# Side-chain swaps in a minibinder against a Roadblock/LAMTOR2 domain

A phenylalanine near the N-terminus is the only aromatic residue in the binding site on this target, a Roadblock/LAMTOR2 domain-containing protein from Mucorales. The site also spans a largely aliphatic strand, a leucine-rich helix and several charged side chains.

Target sequence: MESNFNQVCSRLFYSGLLVAMVTDRDGVVILKSSVCDEAKEAMIEPTMPTKFTIANNQASKLGLEHNKSIISVYEQYQVIQLDQSPLIITVIANSKANTGLFMNLGNDLLKLTEPLVNALNE

Starting binder, 66 residues: MTIEEKEKLIIKLGEKIKDKKAEEIADLVIASRDQLAEEADAGQYNKSLDKIIKIFEKFIEKEEKN

Structure prediction before any mutation:
Amino acid sequence: MESNFNQVCSRLFYSGLLVAMVTDRDGVVILKSSVCDEAKEAMIEPTMPTKFTIANNQASKLGLEHNKSIISVYEQYQVIQLDQSPLIITVIANSKANTGLFMNLGNDLLKLTEPLVNALNE
Amino acid sequence: MTIEEKEKLIIKLGEKIKDKKAEEIADLVIASRDQLAEEADAGQYNKSLDKIIKIFEKFIEKEEKN
């Protein structure tokens, strides 16, 4: 599964995936896969990871301990972001597509990127 | 270093990574680089290369200590 990340993303592009990426908190991209040039241009927001950091900090103040993920559903898009400090996983997909597929992709990315986290924390 | 020199360094560092899990993600990071080069402006791409180099150096450093 992990050795075929690009193939998994390619199949999910037919199910509504637009962008999957791994960045640091400043939005510096380490890994990215996207399928559509027009969607890439419309979805490329350099401050999206920094906005997640602010939002997730506030979400962690609800008395339920640290928040791990935020799902934002817009009219045409959904954005799934996972906190894997110091990294942020961002998945962008069609709003009408099955959210569970993209949560599963995000969880796969958490496992795949664990060595990156270990390197950055030392 | 120039962007071209950083790209060459990343490939060289990737060849030295032996740990299975680190090698797997490093190969994916290297494969993803072409798309980053086409999409990002030069400043953003340069920052990505710097981060990748630091990570790969840490992978090798851990292997040498073990």
């Amino acid at each position: 599964m992990e050795s075929n990340f690009n193939q998994v993303c390619s199949r999910l592009f037919y199910s509504g995936l637009l962008v999957a990426m791994v960045t640091d908190r400043d939005g510096v991209v380490i890994l990215k896969s996207s399928v559509c040039d027009e969607a890439k241009e419309a979805m490329i927001e350099p401050t999206m990871p920094t906005k997640f950091t602010i939002a997730n900090n506030q979400a962690s103040k609800l008395g339920l301990e640290h928040n791990k993920s935020i799902i934002s559903v817009y009219e045409q898009y959904q954005v799934i972001q996972l906190d894997q400090s110091p990294l942020i996983i961002t998945v962008i997909a069609n709003s009408k597509a099955n959210t569970g597929l993209f949560m599963n992709l995000g969880n796969d990315l958490l496992k795949l990127t664990e060595p990156l986290v270990n390197a950055l924390n030392e | 270093m120039t962007i071209e020199e950083k790209e060459k360094l990343i490939i060289k560092l990737g060849e030295k990574i032996k740990d299975k899990k680190a090698e797997e993600i490093a190969d994916l990071v290297i494969a993803s680089r072409d798309q980053l080069a086409e999409e990002a402006d030069a400043g953003q791409y340069n920052k990505s290369l710097d981060k990748i180099i630091k990570i790969f150096e840490k992978f090798i450093e851990k292997e040498e200590k073990n």

All structures and outcomes below were predicted computationally, and none was tested experimentally. The binder met the target through its second and third helices. Each round applied swaps to the best binder so far, called the reference, and compared the variant with it.

## 1. K21I/K51F/K62A

The K21I/K51F/K62A variant was predicted to bind far worse, with no reliable pose. Binder Lys51, on helix 3, had formed a salt bridge with target Asp24, which phenylalanine cannot do. Binder Lys62 had hydrogen-bonded to the target's Asn118 backbone, while Lys21 only grazed target Pro115. Losing the polar contacts may have contributed.

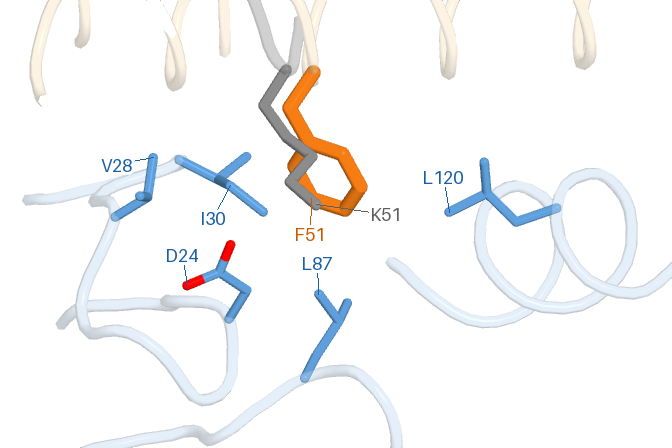
K51F beside target Asp24 and Ile30, with the old side chain gray, the new one orange and target residues blue. Each close-up shows one of several predicted models, with close polar atoms joined by dashes; only those that persist from model to model count as bonds in the text.

## 2. I25K/V29I/I55K/K62M

I25K/V29I/I55K/K62M amounted to a large predicted downgrade, leaving placement uncertain. Binder Ile25 had rested on target Leu112, Pro115 and Leu116, and binder Ile55 on target Ile30, Leu116 and Leu120. Burying two lysines against this nonpolar surface was probably costly.

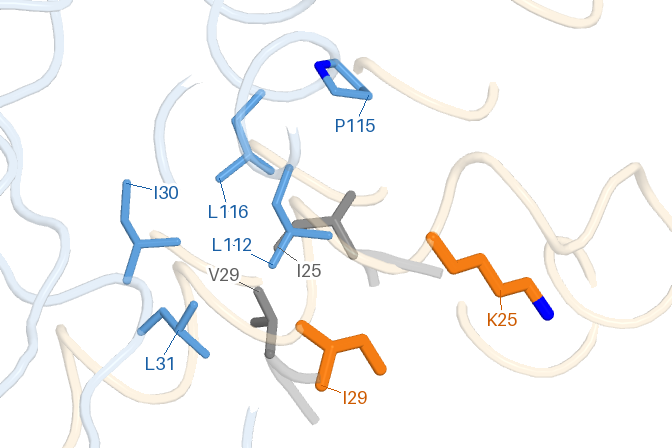
I25K/V29I, overlaid on the earlier pose, near target Ile30, Leu112 and Leu116.

## 3. E24Y/K51Y/K62R

E24Y/K51Y/K62R was unfavorable for predicted binding. Binder Tyr24 added a hydrogen bond to the target's Phe5 backbone, and Arg62 kept the one to target Asn118. Binder Tyr51 packed more widely than lysine but replaced the salt bridge to target Asp24 with a hydrogen bond. That exchange, and lost packing on target Lys32 and Leu116, may have outweighed the gains.

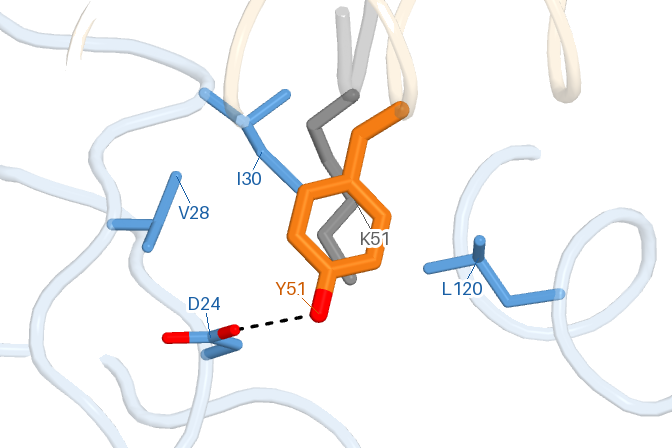
K51Y with target Asp24, Val28, Ile30 and Leu120.

## 4. L28E/Q35E/K62M

Against the reference, L28E/Q35E/K62M was computed to bind better, and it was carried forward. On helix 2, binder Glu28 retained leucine's packing on target Phe5 and Leu112 while adding hydrogen bonds to Ser3 and the backbone of Asn4 and Phe5. Backbone amides at the start of a helix often lack partners, which could explain the gain.

Binder Glu35 preserved glutamine's bonds to target Ser34, although it lay near the like-charged target Glu41. Binder Met62 traded a backbone bond for packing on target Ala119 and Glu122.

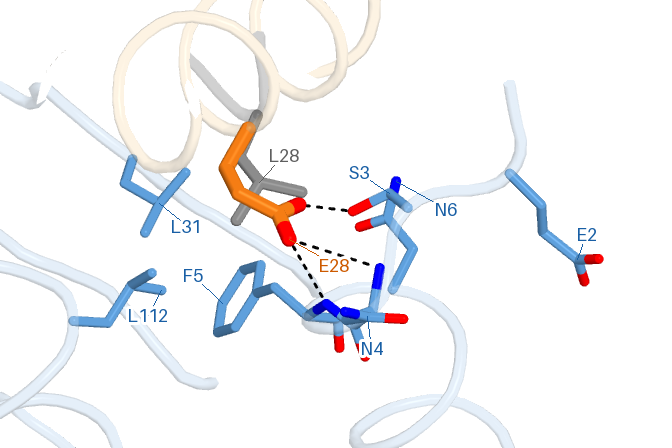
L28E with target Ser3, Asn4, Phe5 and Leu112.

## 5. I25W/E35I/L36F/K51S

The I25W/E35I/L36F/K51S variant was expected to bind much worse and had no dependable pose. Aromatic rings may have crowded binder position 25, against the target's Leu116 helix, and position 36, against its Val29 strand. The other swaps removed the side chains bonding to target Ser34 and Asp24.

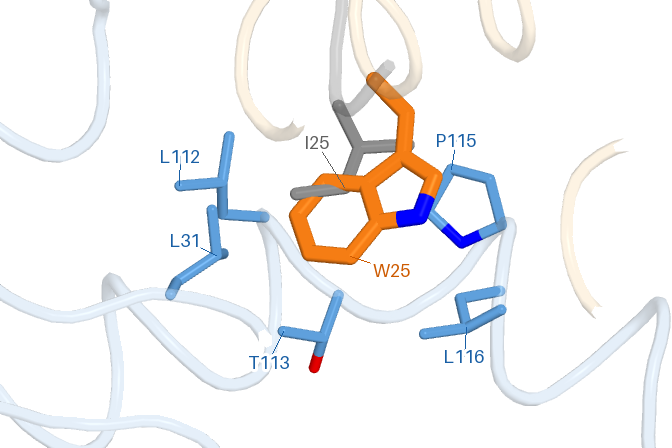
I25W near target Leu112, Pro115 and Leu116.

## 6. E24M/I25V/E28S/E39S

E24M/I25V/E28S/E39S was a predicted upgrade and became the reference. Binder Ser28 still bonded to the target's Phe5 backbone, and Val25 kept isoleucine's packing partners, while Met24 lost glutamate's contact with target Leu112. Binder Ser39 replaced a salt bridge to target Lys32 with a hydrogen bond.

Neither binder position 35 nor 39 now held an acid close to target Glu41. Reduced repulsion and a closer fit may have helped, as binder Val29 gained packing on target Leu31, and Glu35 on target Lys32 and Lys40.

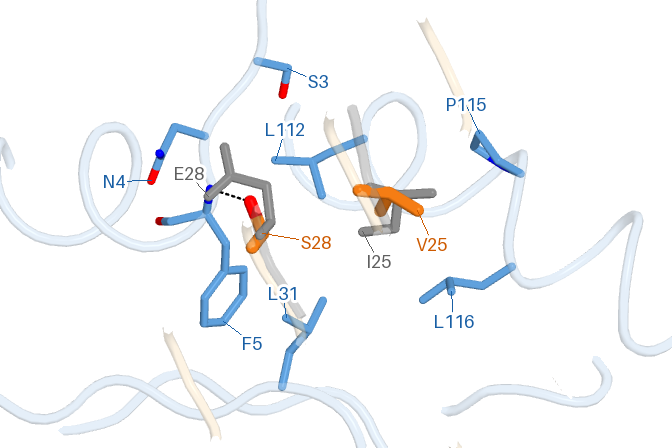
E28S/I25V with target Phe5, Leu112, Pro115 and Leu116.

## 7. L36I/K54L

L36I/K54L was favorable for modelled binding and was retained. Binder position 36 shifted from target Val29 and Lys32 to Val29 and Ile30, so isoleucine's branching may have suited this nonpolar stretch of strand. Binder Leu54 only brushed target Leu120, where lysine had made no lasting contact. Binder Val25 lost its packing on target Leu112.

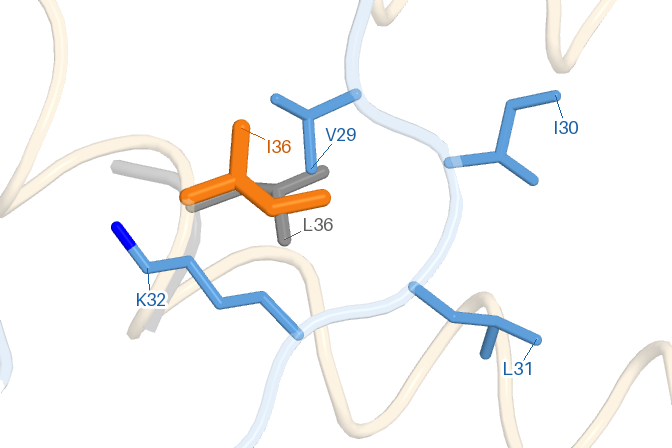
L36I against target Val29, Ile30, Leu31 and Lys32.

## 8. I36L/S48R/K58E

Relative to the reference, I36L/S48R/K58E was computed to be far worse, without a credible pose. Binder Ser48 had hydrogen-bonded to the target's Val29 backbone, where arginine was plausibly too long. The variant also restored binder Leu36 and reversed the charge at position 58, beside target Ala119.

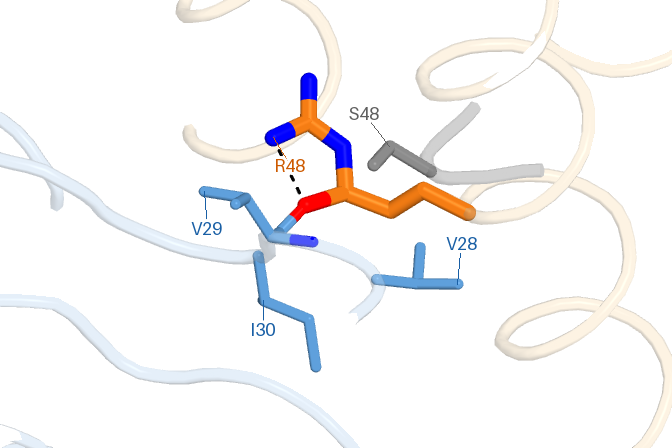
S48R near target Val28, Val29 and Ile30.

## 9. S28L/V29I

The S28L/V29I variant was predicted to bind worse. Binder Leu28 packed on target Phe5 and Leu112 but gave up serine's bonds to the Asn4 and Phe5 backbone, a likely cost. Binder Ile29 reached target Leu116 and lost Leu31, and the binder's Glu35 again approached the target's Glu41.

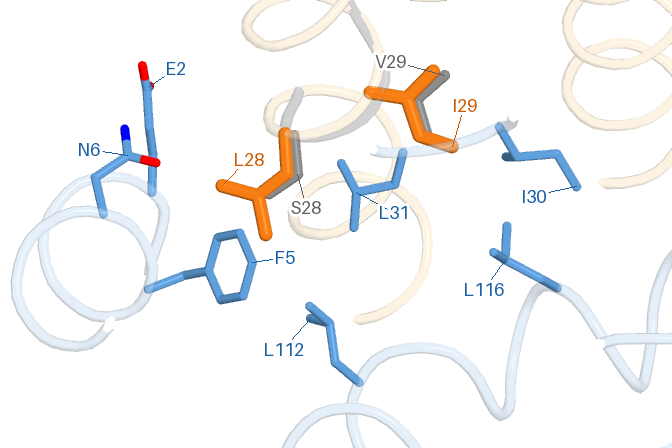
S28L/V29I with target Phe5, Ile30, Leu112 and Leu116.

## 10. A31H/E35S

A31H/E35S represented a steep downgrade in predicted binding, and the pose shifted. Binder Ala31 had skimmed target Ser3 and Asn6, whereas histidine found no stable partner. Binder Ser35 lost glutamate's contacts with target Lys32, Ser33, Ser34 and Lys40 and only grazed Pro46. Added bulk at 31 or lost reach at 35 could have displaced the helix.

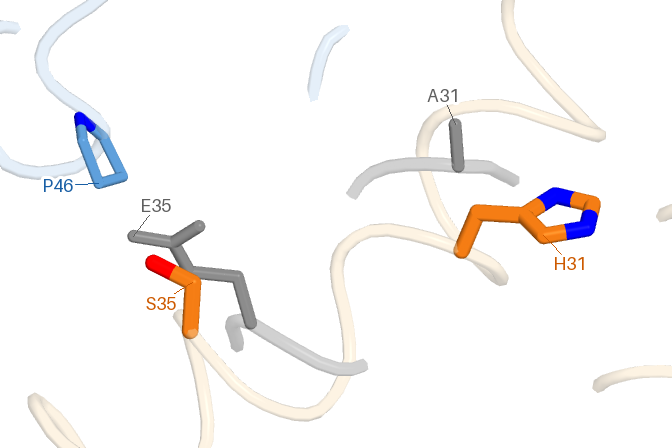
E35S/A31H with target Pro46, the old binder overlaid on the new pose.

## 11. S28Y/M62Y

S28Y/M62Y was strongly unfavorable for computed binding. Binder Tyr28 packed on target Phe5, Asn6 and Leu31 and hydrogen-bonded to Asn6, but lost serine's backbone bonds to Asn4 and Phe5. Binder Tyr62 abandoned methionine's packing on target Asn118 and Ala119. The new contacts apparently did not compensate.

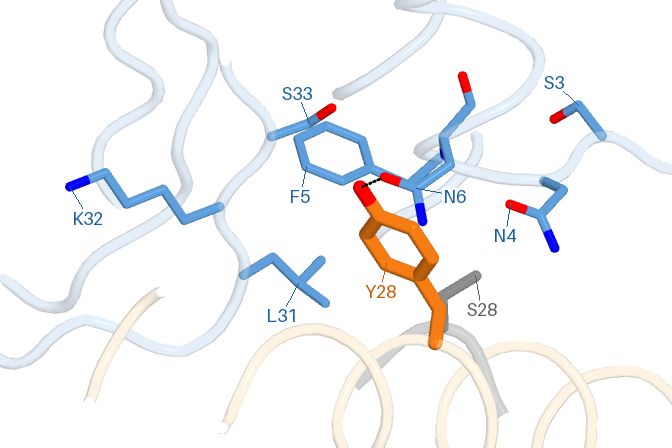
S28Y with target Asn4, Phe5, Asn6 and Leu31.

## 12. I10V/S28L/E35I/M62K

Compared with the reference, I10V/S28L/E35I/M62K was predicted to be much worse and could not be placed reliably. Binder Ile10, on helix 1, had no regular target contact, and position 62 reverted to lysine. Removing helix 2's hydrogen bonds to both the target's N-terminal backbone and its Ser34 may have been too much.

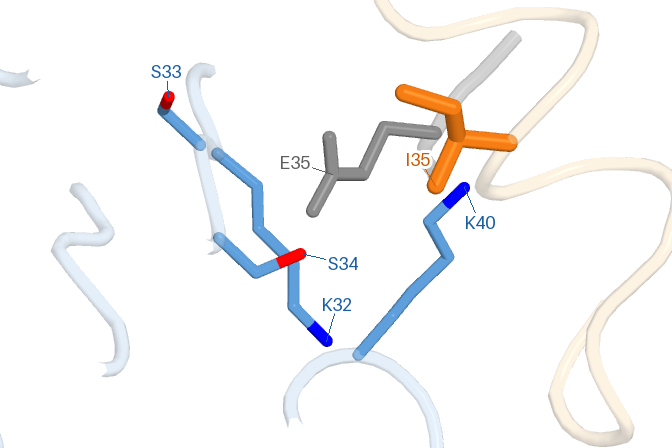
E35I, overlaid on the earlier pose, near target Lys32, Ser34 and Lys40.

## 13. S32A/I36L/K51E

The S32A/I36L/K51E variant was modelled as binding far worse, with its pose unresolved. Binder Ser32 had bonded to the target's Lys32 backbone, and alanine lacks the necessary hydroxyl. Alongside the reversion at binder position 36, K51E put an acid opposite target Asp24, probably turning attraction into repulsion.

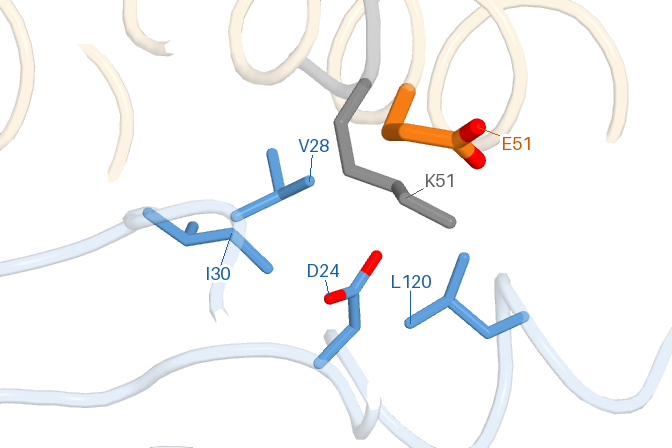
K51E, overlaid on the earlier pose, near target Asp24 and Ile30.

## 14. V29L/E35I

V29L/E35I was roughly neutral for predicted binding, and the reference stayed. Binder Leu29 kept target Ile30 and Leu31 and added Leu116. Binder Ile35 retained only packing on target Lys32, and the salt bridge from binder Glu38 to target Lys40 disappeared. The bonds to target Ser34 were thus dispensable here, perhaps offset by the extra nonpolar contact.

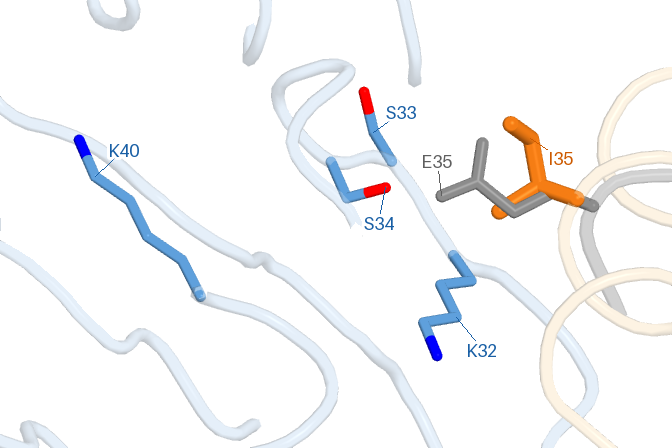
E35I with target Lys32, Ser33, Ser34 and Lys40.

## 15. V29I/E38K/L54E/I55M

V29I/E38K/L54E/I55M was unfavorable for expected binding. Binder Ile29 added target Leu116, Met55 kept isoleucine's partners, and Glu54 remained marginal to target Leu120. Binder Lys38 escaped repulsion from target Asp37 but forfeited the salt bridge to Lys40. Binder Ser28 also lost its bond to target Asn4. Round 14 had tolerated both losses, so the contacts did not clearly explain the decline.

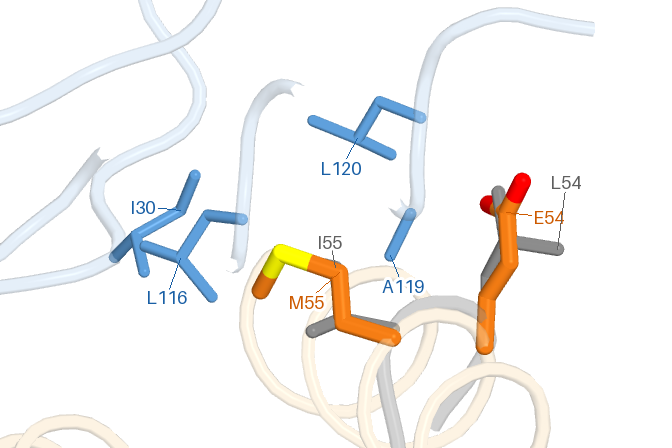
I55M/L54E with target Ile30, Leu116 and Leu120.

## 16. D27E/E38D/I55T/K58A

Set against the reference, D27E/E38D/I55T/K58A was computed to be far worse, lacking a trustworthy pose. The acid swaps altered side-chain length near target Ser3 and Lys40. Binder Thr55 offered less nonpolar surface to target Ile30, Leu116 and Leu120, and Ala58 less reach toward Ala119, which may have loosened helix 3.

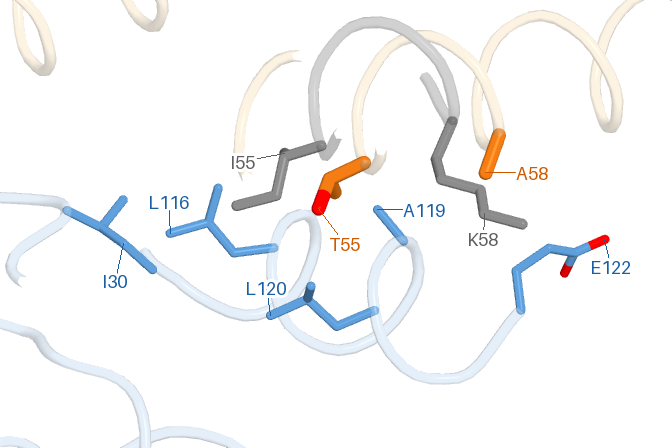
I55T/K58A, overlaid on the earlier pose, near target Ile30, Leu116, Ala119 and Leu120.

## 17. E35D/K47R/K65N

The E35D/K47R/K65N variant was predicted to bind much worse, again with uncertain placement. Binder Glu35 had reached target Ser34, Lys47 had rested on target Val28, and Lys65 had no consistent partner. These contacts left so large a drop from fairly conservative swaps unexplained.

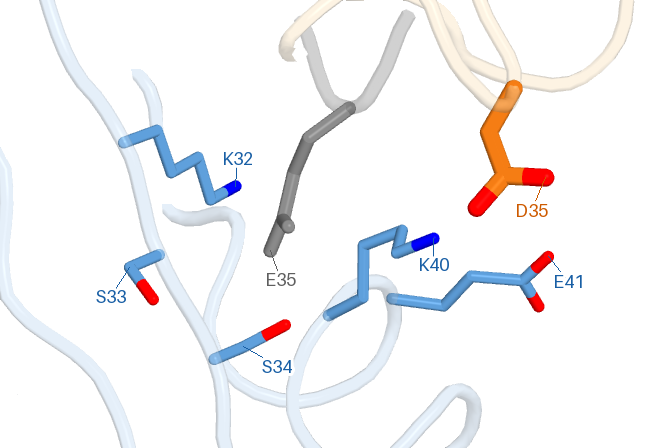
E35D, overlaid on the earlier pose, near target Ser34, Lys40 and Glu41.

## What the target favors

The best design came from round 7 and carried E24M/I25V/L28S/Q35E/L36I/E39S/K54L/K62M. It was predicted to bind far better than the start, with a confidently modelled interface.

Final binder: MTIEEKEKLIIKLGEKIKDKKAEMVADSVIASRDEIAESADAGQYNKSLDKIILIFEKFIEMEEKN

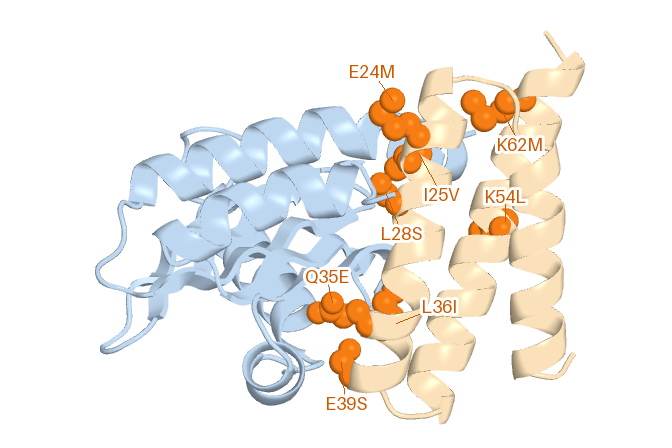
The final complex, with the target pale blue, the binder pale orange and side chains differing from the start as orange spheres.

Because swaps always came in groups, individual preferences remain inferences. The predictions favored a nonpolar core, with binder Val25, Val29, Ile36, Ile55 and Phe59 covering the target's Val29–Leu31 strand and Pro115–Leu120 helix, and Met62 at its edge.

Around that core, they favored small hydrogen-bonding side chains: binder Ser28, Ser32 and Ser48 at the target backbone, and Ser39 at target Lys32. Binder Lys51 paired with target Asp24, and every variant replacing it fared worse. Binder Glu35 suited target Ser34, although isoleucine was tolerated alongside Leu29.

The predictions argued against charged or polar residues at binder positions 25 and 55, bulky ones at 28, 31 and 48, and acids facing target Asp24 or crowding target Glu41.